Design review of a minibinder against a SUKH superfamily protein

The target is a SUKH superfamily protein from Bacillales.

Target sequence: MKLWEEELDEYYQGEIDLQSLENLQKELKVELPNFYIQLLKKRNGFYLKKKYYPTNTPNSWANNSVHVDFLYGIGEAPGLLDNLYLRKEWGIRSKKLLIISADAPMFICLDYRRKKNPSVIFIDVEQNQEIQLAKDFEEFVEGLVDYIEEEQLNLDDAELSVQEIIEYY

Starting binder sequence: GLEEKQARLQDQIARGQATLAQIEKDRRRNRRNHKKSSALMQLARRLIPGLAVLERALAATEREIAQ

Computed backbone of the complex, before any changes:
Amino acid sequence: MKLWEEELDEYYQGEIDLQSLENLQKELKVELPNFYIQLLKKRNGFYLKKKYYPTNTPNSWANNSVHVDFLYGIGEAPGLLDNLYLRKEWGIRSKKLLIISADAPMFICLDYRRKKNPSVIFIDVEQNQEIQLAKDFEEFVEGLVDYIEEEQLNLDDAELSVQEIIEYY
Amino acid sequence: GLEEKQARLQDQIARGQATLAQIEKDRRRNRRNHKKSSALMQLARRLIPGLAVLERALAATEREIAQ
């Protein structure tokens, strides 16, 4: 299974070049992981086909995973330069946290606070929660999966739950 | 019967998928309102697993009808 959705280009920012990469890294004061750069050379921003990352820590998405819908490319609106807006808007005070996917109030970040080769974390700013997902970006990408077996609803409970939300909304 | 179950599941899934699409649209529209965005996310988080169960049940029902 390919890593990204070929047919959906909402997050695609056009082919990258060295000048745009250098400008982005100077503006955000980070060096992107080489593995991330290599992915963006193939497709500069994309929805993920493998949208889940397993975790042992319960969170607002699930008891055993977090959801990751897309990865930002080099660019803005939408792109990695959106960090300038998102950090301010959502109260993320460290410039050593680089948002690479956003589903506010939850974010996936590269965490440069402890090392130059950043780990990957999940944060929920509303719940004041942080979960380390992977030791580096390559491990994060390799650990994404397309399905997580979660707590199972039986059919009757699923029908009730879906109907309740339809009616509420 | 099986045809009644199929029809019920088809309707529930179609309406649930439409609701999910609207929830996601509304989340994007309200991304600067933390409380509303979080409430909408919680609805989506509940709706997605429910729809997955219904879709599996519909597939099973369709296989039974085909036999």

The structures, and every verdict on whether a mutation strengthens, weakens or maintains binding, are computed rather than measured.

1. R31Q leaves predicted binding unchanged, and the starting design remains the parent. R31, in the binder's first helix, has no stable contact with the target, and glutamine only grazes target Y11, F70, Y72 and A102. In this parent there seems to be little for the swap to lose or gain.

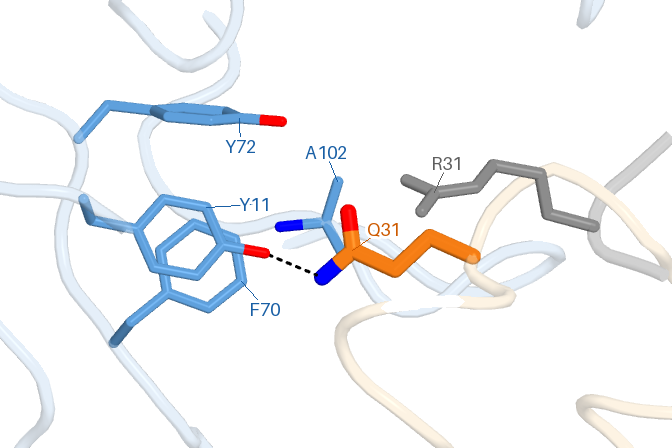
R31Q beside target Y11, F70, Y72 and A102, with the old side chain gray, the new one orange and target residues blue. In every panel, a dashed line is a polar contact in that particular model; the text counts only contacts that most of the models share.

2. A57V makes no appreciable difference to predicted binding and is not kept. Both side chains rest against target L155 from the binder's second helix. Nearby binder V53 loses its own contact with L155, so the larger side chain may simply redistribute the packing.

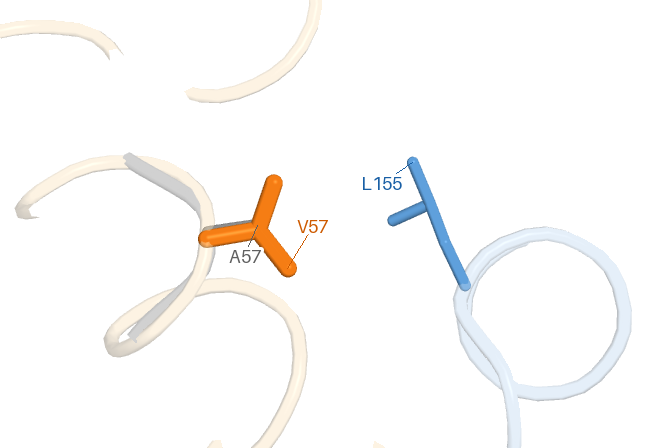
A57V and target L155, with the old binder overlaid on the new pose.

3. With L43M, predicted binding is about the same, and leucine stays. This second-helix leucine lies against target Y168 and Y169. The longer, more flexible methionine keeps those contacts and also reaches target I165, but either hydrophobic side chain appears adequate.

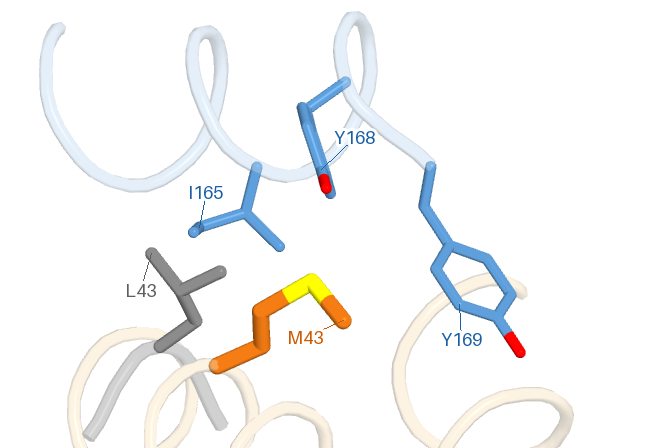
L43M with target I165, Y168 and Y169.

4. R15K and R32E together are predicted to preserve binding, and the parent stands. In the first helix, lysine lies against target I166 as arginine does, presumably through the hydrocarbon stem they share. Binder position 32 has no stable partner with either charge.

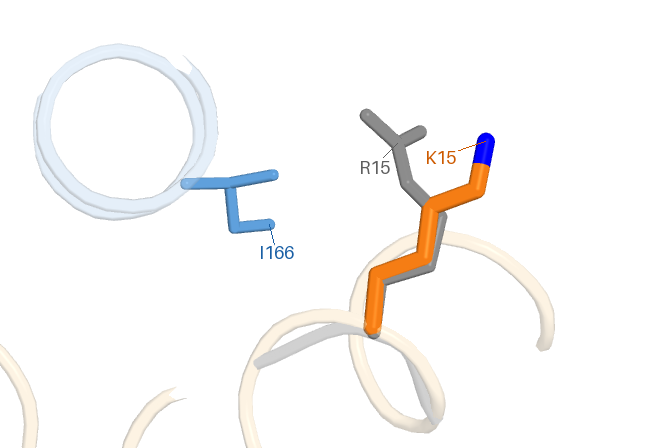
R15K and target I166, with the old binder overlaid on the new pose.

5. H34G with G50A is predicted to improve binding, and this mutant becomes the parent. In the binder's loop, glycine gives up most of the histidine's contact with target W90. In the second helix, alanine turns a glancing approach to target A158 into packing, and it generally suits a helix better than glycine. Elsewhere, binder R31 now hydrogen-bonds to target Y11 and Y47 and lies against D69, while binder R45 loses some contact with target S60 and W61. A freer loop or a better-packed helix could be responsible, but neither mutation is tested alone.

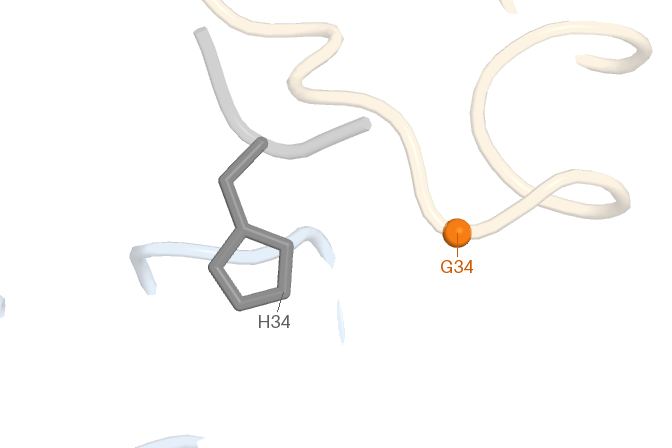
H34G, with the old binder overlaid on the new pose and no target residue near enough to draw.

6. G34T with L40E is predicted to impair binding, and both are dropped. Threonine brings the loop against target E89 and W90, while glutamate in the second helix nearly abandons the leucine's contact with target Y169. The binder shifts, losing the salt bridge from its R27 to target D69 and the hydrogen bonds from its R31 to target Y11 and Y47. A charge in a hydrophobic contact and a stiffer loop are both plausible causes.

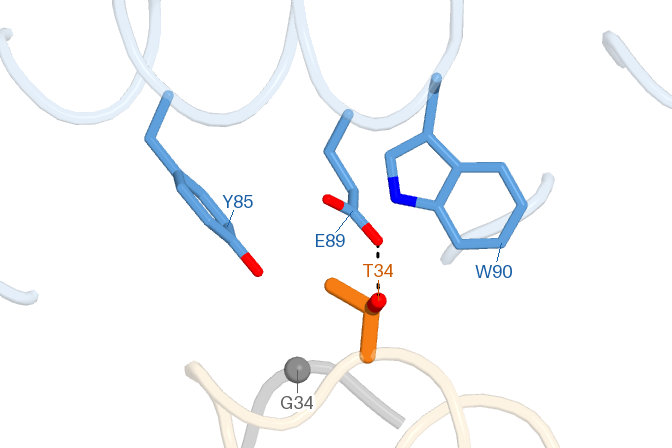
G34T with target Y85, E89 and W90.

7. Q12K with G16D greatly reduces predicted binding and is discarded. In the parent's first helix, Q12 hydrogen-bonds to and lies against target E159, and G16 just brushes target V162 and I166. The mutant cannot be placed reliably on the target, so its contacts are unknown. Aspartate may force bulk and charge against a hydrophobic surface, though losing the glutamine could also matter.

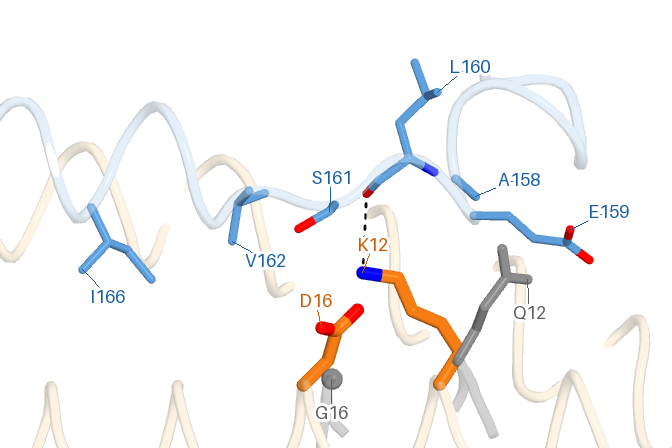
Q12K and G16D with target A158, E159, L160, S161, V162 and I166.

8. Predicted binding is unchanged by R31Q with R45K, so the parent stays. Binder R31 here forms salt bridges with target D69 and D103 and hydrogen bonds with Y11 and Y47. Glutamine instead hydrogen-bonds to those aspartates and remains against target F70, which may compensate. In the second helix, lysine keeps the hydrogen bond to the target W61 backbone but lacks the arginine's salt bridge to E150.

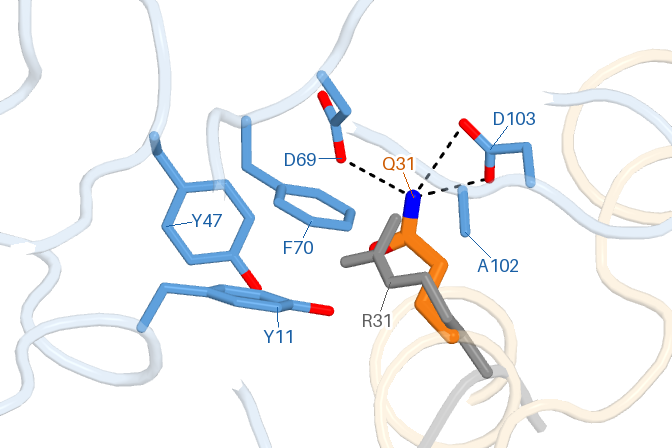
R31Q with target Y11, Y47, D69, F70, A102 and D103.

9. The R15L and R28V mutant matches the parent in predicted binding and is not adopted. Leucine covers target I166 as arginine and lysine do, suggesting that binder position 15 needs no charge. Further along the first helix, valine only skims target E10 and Y47, so the arginine's packing against Y47 appears dispensable.

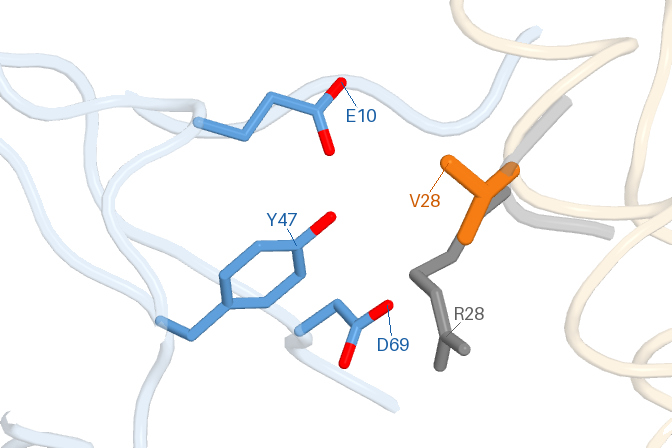
R28V with target E10, Y47 and D69.

10. T19V with R46Y leaves predicted binding level, and neither is kept. Valine resembles threonine in shape and keeps the first helix against target I166 and Y169. In the second helix, tyrosine gives up the arginine's salt bridge to target E164 and most of its contact with I165. Those losses may be cheap, or offset by new packing of binder M41 on target M106 and binder R45 on target W61.

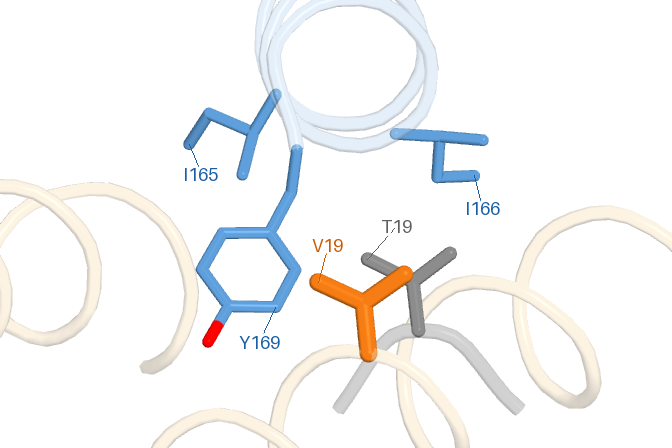
T19V with target I165, I166 and Y169.

11. Predicted binding is reduced by R32H with L54S, and the parent is retained. Binder R32 has a salt bridge to target E10 in this parent, whereas histidine lies against target Y85 and L86. In the second helix, L54 fits against target A158, E159 and V162, which the small, polar serine hardly reaches. Either the broken charge pair or the lost hydrophobic packing could account for the decline.

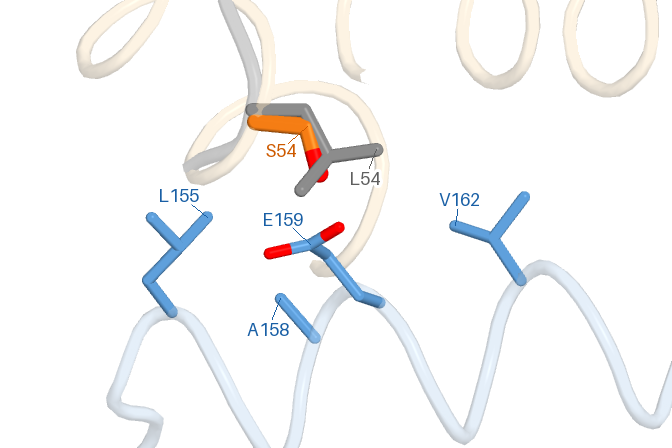
L54S and target L155, A158, E159 and V162, with the old binder overlaid on the new pose.

12. R32P with R45K is predicted to impair binding and is set aside. Proline loses the salt bridge to target E10, while lysine again holds the target W61 backbone without bridging to E150. The binder's loop also loses the links from its K36 to target E126 and from its S37 to target D103. Since R45K is tolerated in mutant 8, proline is the likelier cause, perhaps by distorting the backbone where the first helix leads into the loop.

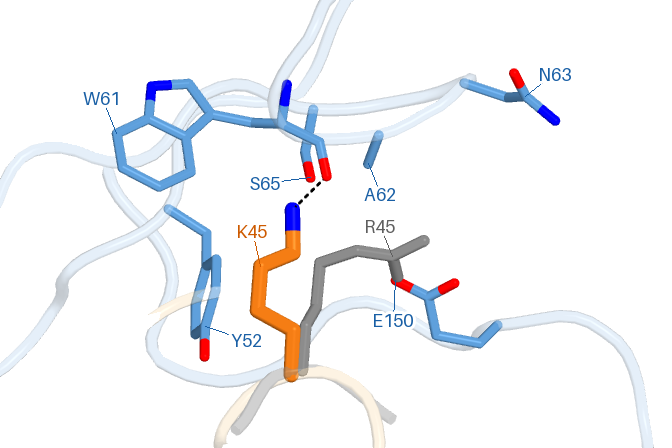
R45K with target Y52, W61, A62, N63, S65 and E150.

13. K36R with A52P improves predicted binding, and both pass into the new parent. In the loop, arginine keeps the lysine's salt bridge to target E126 but rests against W90 in place of P105, and the backbone of binder G34 gains a hydrogen bond to W90. Arginine's flat, charged end suits a site offering both an aromatic ring and an acid. Position 52, in the binder's second helix, has no stable target contact before or after, but proline could act through backbone shape, so the credit cannot be assigned.

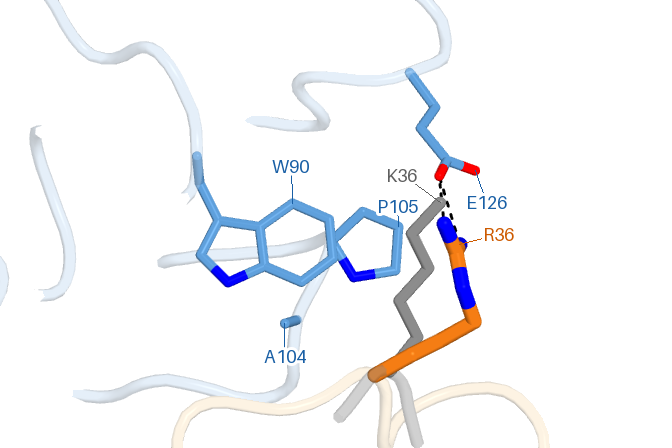
K36R with target W90, A104, P105 and E126.

14. R8E with M41F has no clear effect on predicted binding and is not carried forward. Glutamate in the first helix loses the arginine's salt bridge to target E159, but binder K5 takes over that pairing, which may cushion the loss. In the second helix, phenylalanine lies against target W61 and H67 just as methionine does, with no evident benefit from its ring.

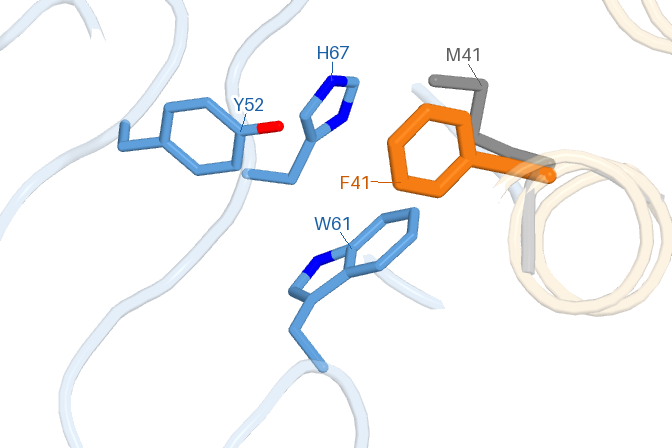
M41F with target Y52, W61 and H67.

15. D26L is predicted to impair binding severely, so aspartate stays. From the first helix, D26 hydrogen-bonds to target Y169, whereas leucine finds no stable partner. Binder Q22, I23 and L40 also lose their packing against Y169. The hydrogen bond therefore seems to hold the tyrosine where both helices can close around it, a job that a leucine side chain cannot do.

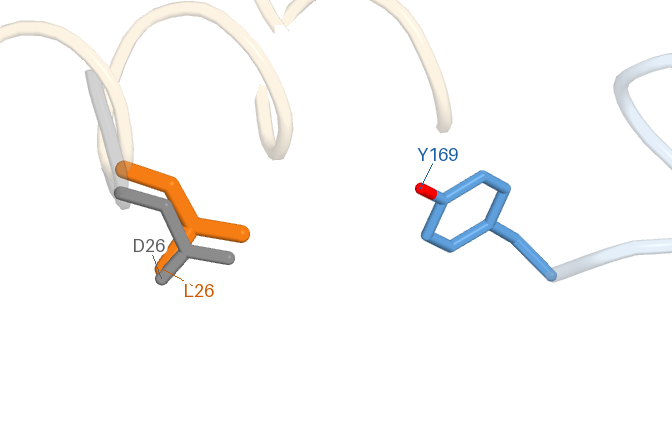
D26L with target Y169.

16. R31Q, made alone on the current parent, is predicted to improve binding and is carried forward. Arginine's salt bridges to target D69 and D103 and its hydrogen bonds to Y11 and Y47 disappear. Glutamine stays against target F70 and hydrogen-bonds to the A102 backbone. These contacts do not readily explain the gain. Because mutants 1 and 8 carry the same mutation and are neutral, its value probably depends on the surrounding sequence.

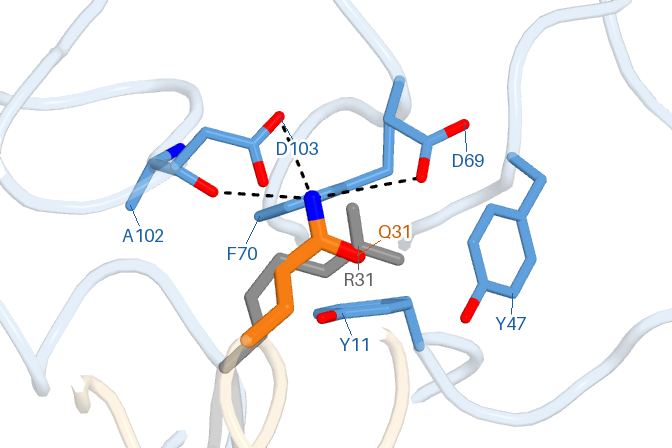
R31Q among target Y11, Y47, D69, F70, A102 and D103.

17. L9R leaves predicted binding where it is, and the parent stands. Leucine in the first helix rests against target E159, while arginine forms a salt bridge with it and reaches target L155. Binder Q12 meanwhile loses its hydrogen bond and packing with E159, so the new pairing seems merely to replace an existing one.

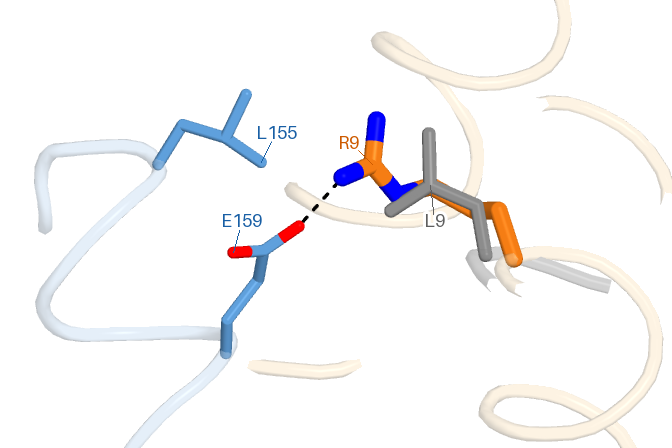
L9R with target L155 and E159.

18. With R32P and G34H, predicted binding is sharply reduced, and the mutant is discarded. Proline again forfeits the salt bridge to target E10. Histidine lies against target W90 but lacks the glycine's backbone hydrogen bond to it. Binder R36 also lets go of target W90 and E126, and binder Q31 leaves target F70. As in mutant 12, the pattern suggests a displaced loop, though the share of each mutation is unknown.

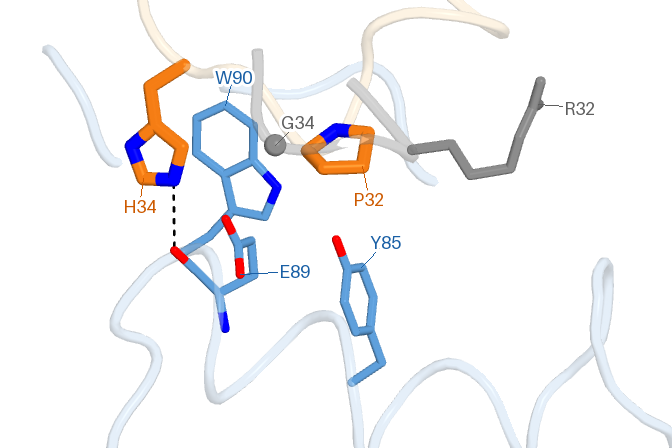
R32P and G34H with target Y85, E89 and W90, the old binder overlaid on the new pose.

19. M41S is predicted to improve binding and is kept. Methionine in the second helix lies against target W61 and H67. Serine retains the W61 contact and adds a hydrogen bond to target D103. Neighbouring binder Q42 gains a hydrogen bond to the target W61 backbone, although binder Q31 loses its bond to target A102. With phenylalanine showing no gain in mutant 14, this site seems to reward a small hydrogen-bonding side chain over hydrophobic bulk.

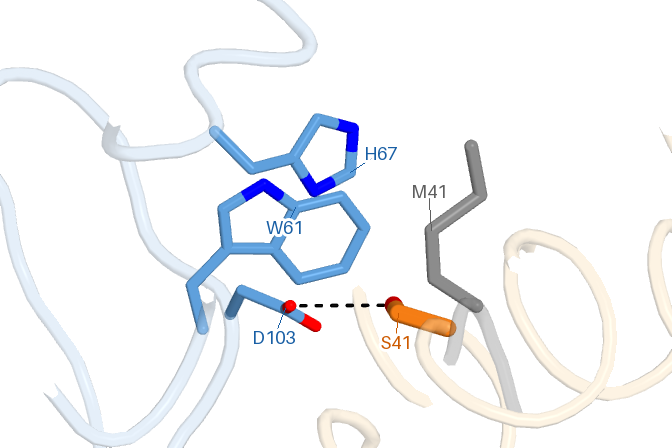
M41S with target W61, H67 and D103.

Mutant 19 is the best design overall. It carries R31Q, H34G, K36R, M41S, G50A and A52P, its predicted binding is greatly improved over the start, and its interface is modelled with confidence.

Final binder sequence: GLEEKQARLQDQIARGQATLAQIEKDRRRNQRNGKRSSALSQLARRLIPALPVLERALAATEREIAQ

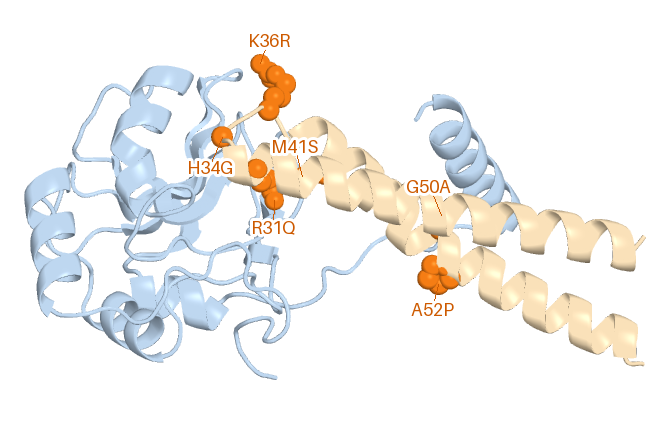
The final complex, with the target pale blue, the binder pale orange and side chains that differ from the start as orange spheres.

The predictions favor a binder that covers the target's helical stretch from L155 to Y168 with mostly hydrophobic side chains, here L43, L47, A50, L51, V53, L54 and A57. Just beyond that stretch, target Y169 wants a hydrogen-bond partner at binder position 26, surrounded by packing from binder T19, Q22, I23, L40 and L43. This aspartate is the clearest single requirement. Similar side chains are tolerated at binder positions 19, 43 and 57, position 15 needs no charge, and target E159 accepts several polar partners from the first helix.

Around the binder's loop, the favored combination is glutamine at 31 against target F70, arginine at 32 paired with target E10, glycine at 34 beside target W90, and arginine at 36 reaching target W90 and E126. Binder serines 37, 38 and 41 supply hydrogen bonds around target D103 and A104. Binder G34 and A50 are supported only as a pair, as are R36 and P52.

The predictions argue against leucine at binder position 26 and, from paired mutations only, against proline at 32, an acid at 16 or 40, and serine at 54. The accompanying Q12K, R32H, G34T and G34H also remain suspect. Extra bulk or an extra salt bridge alone is not expected to help when it displaces a neighbour's contact, and a neutral mutation can be worth another try once its surroundings have changed.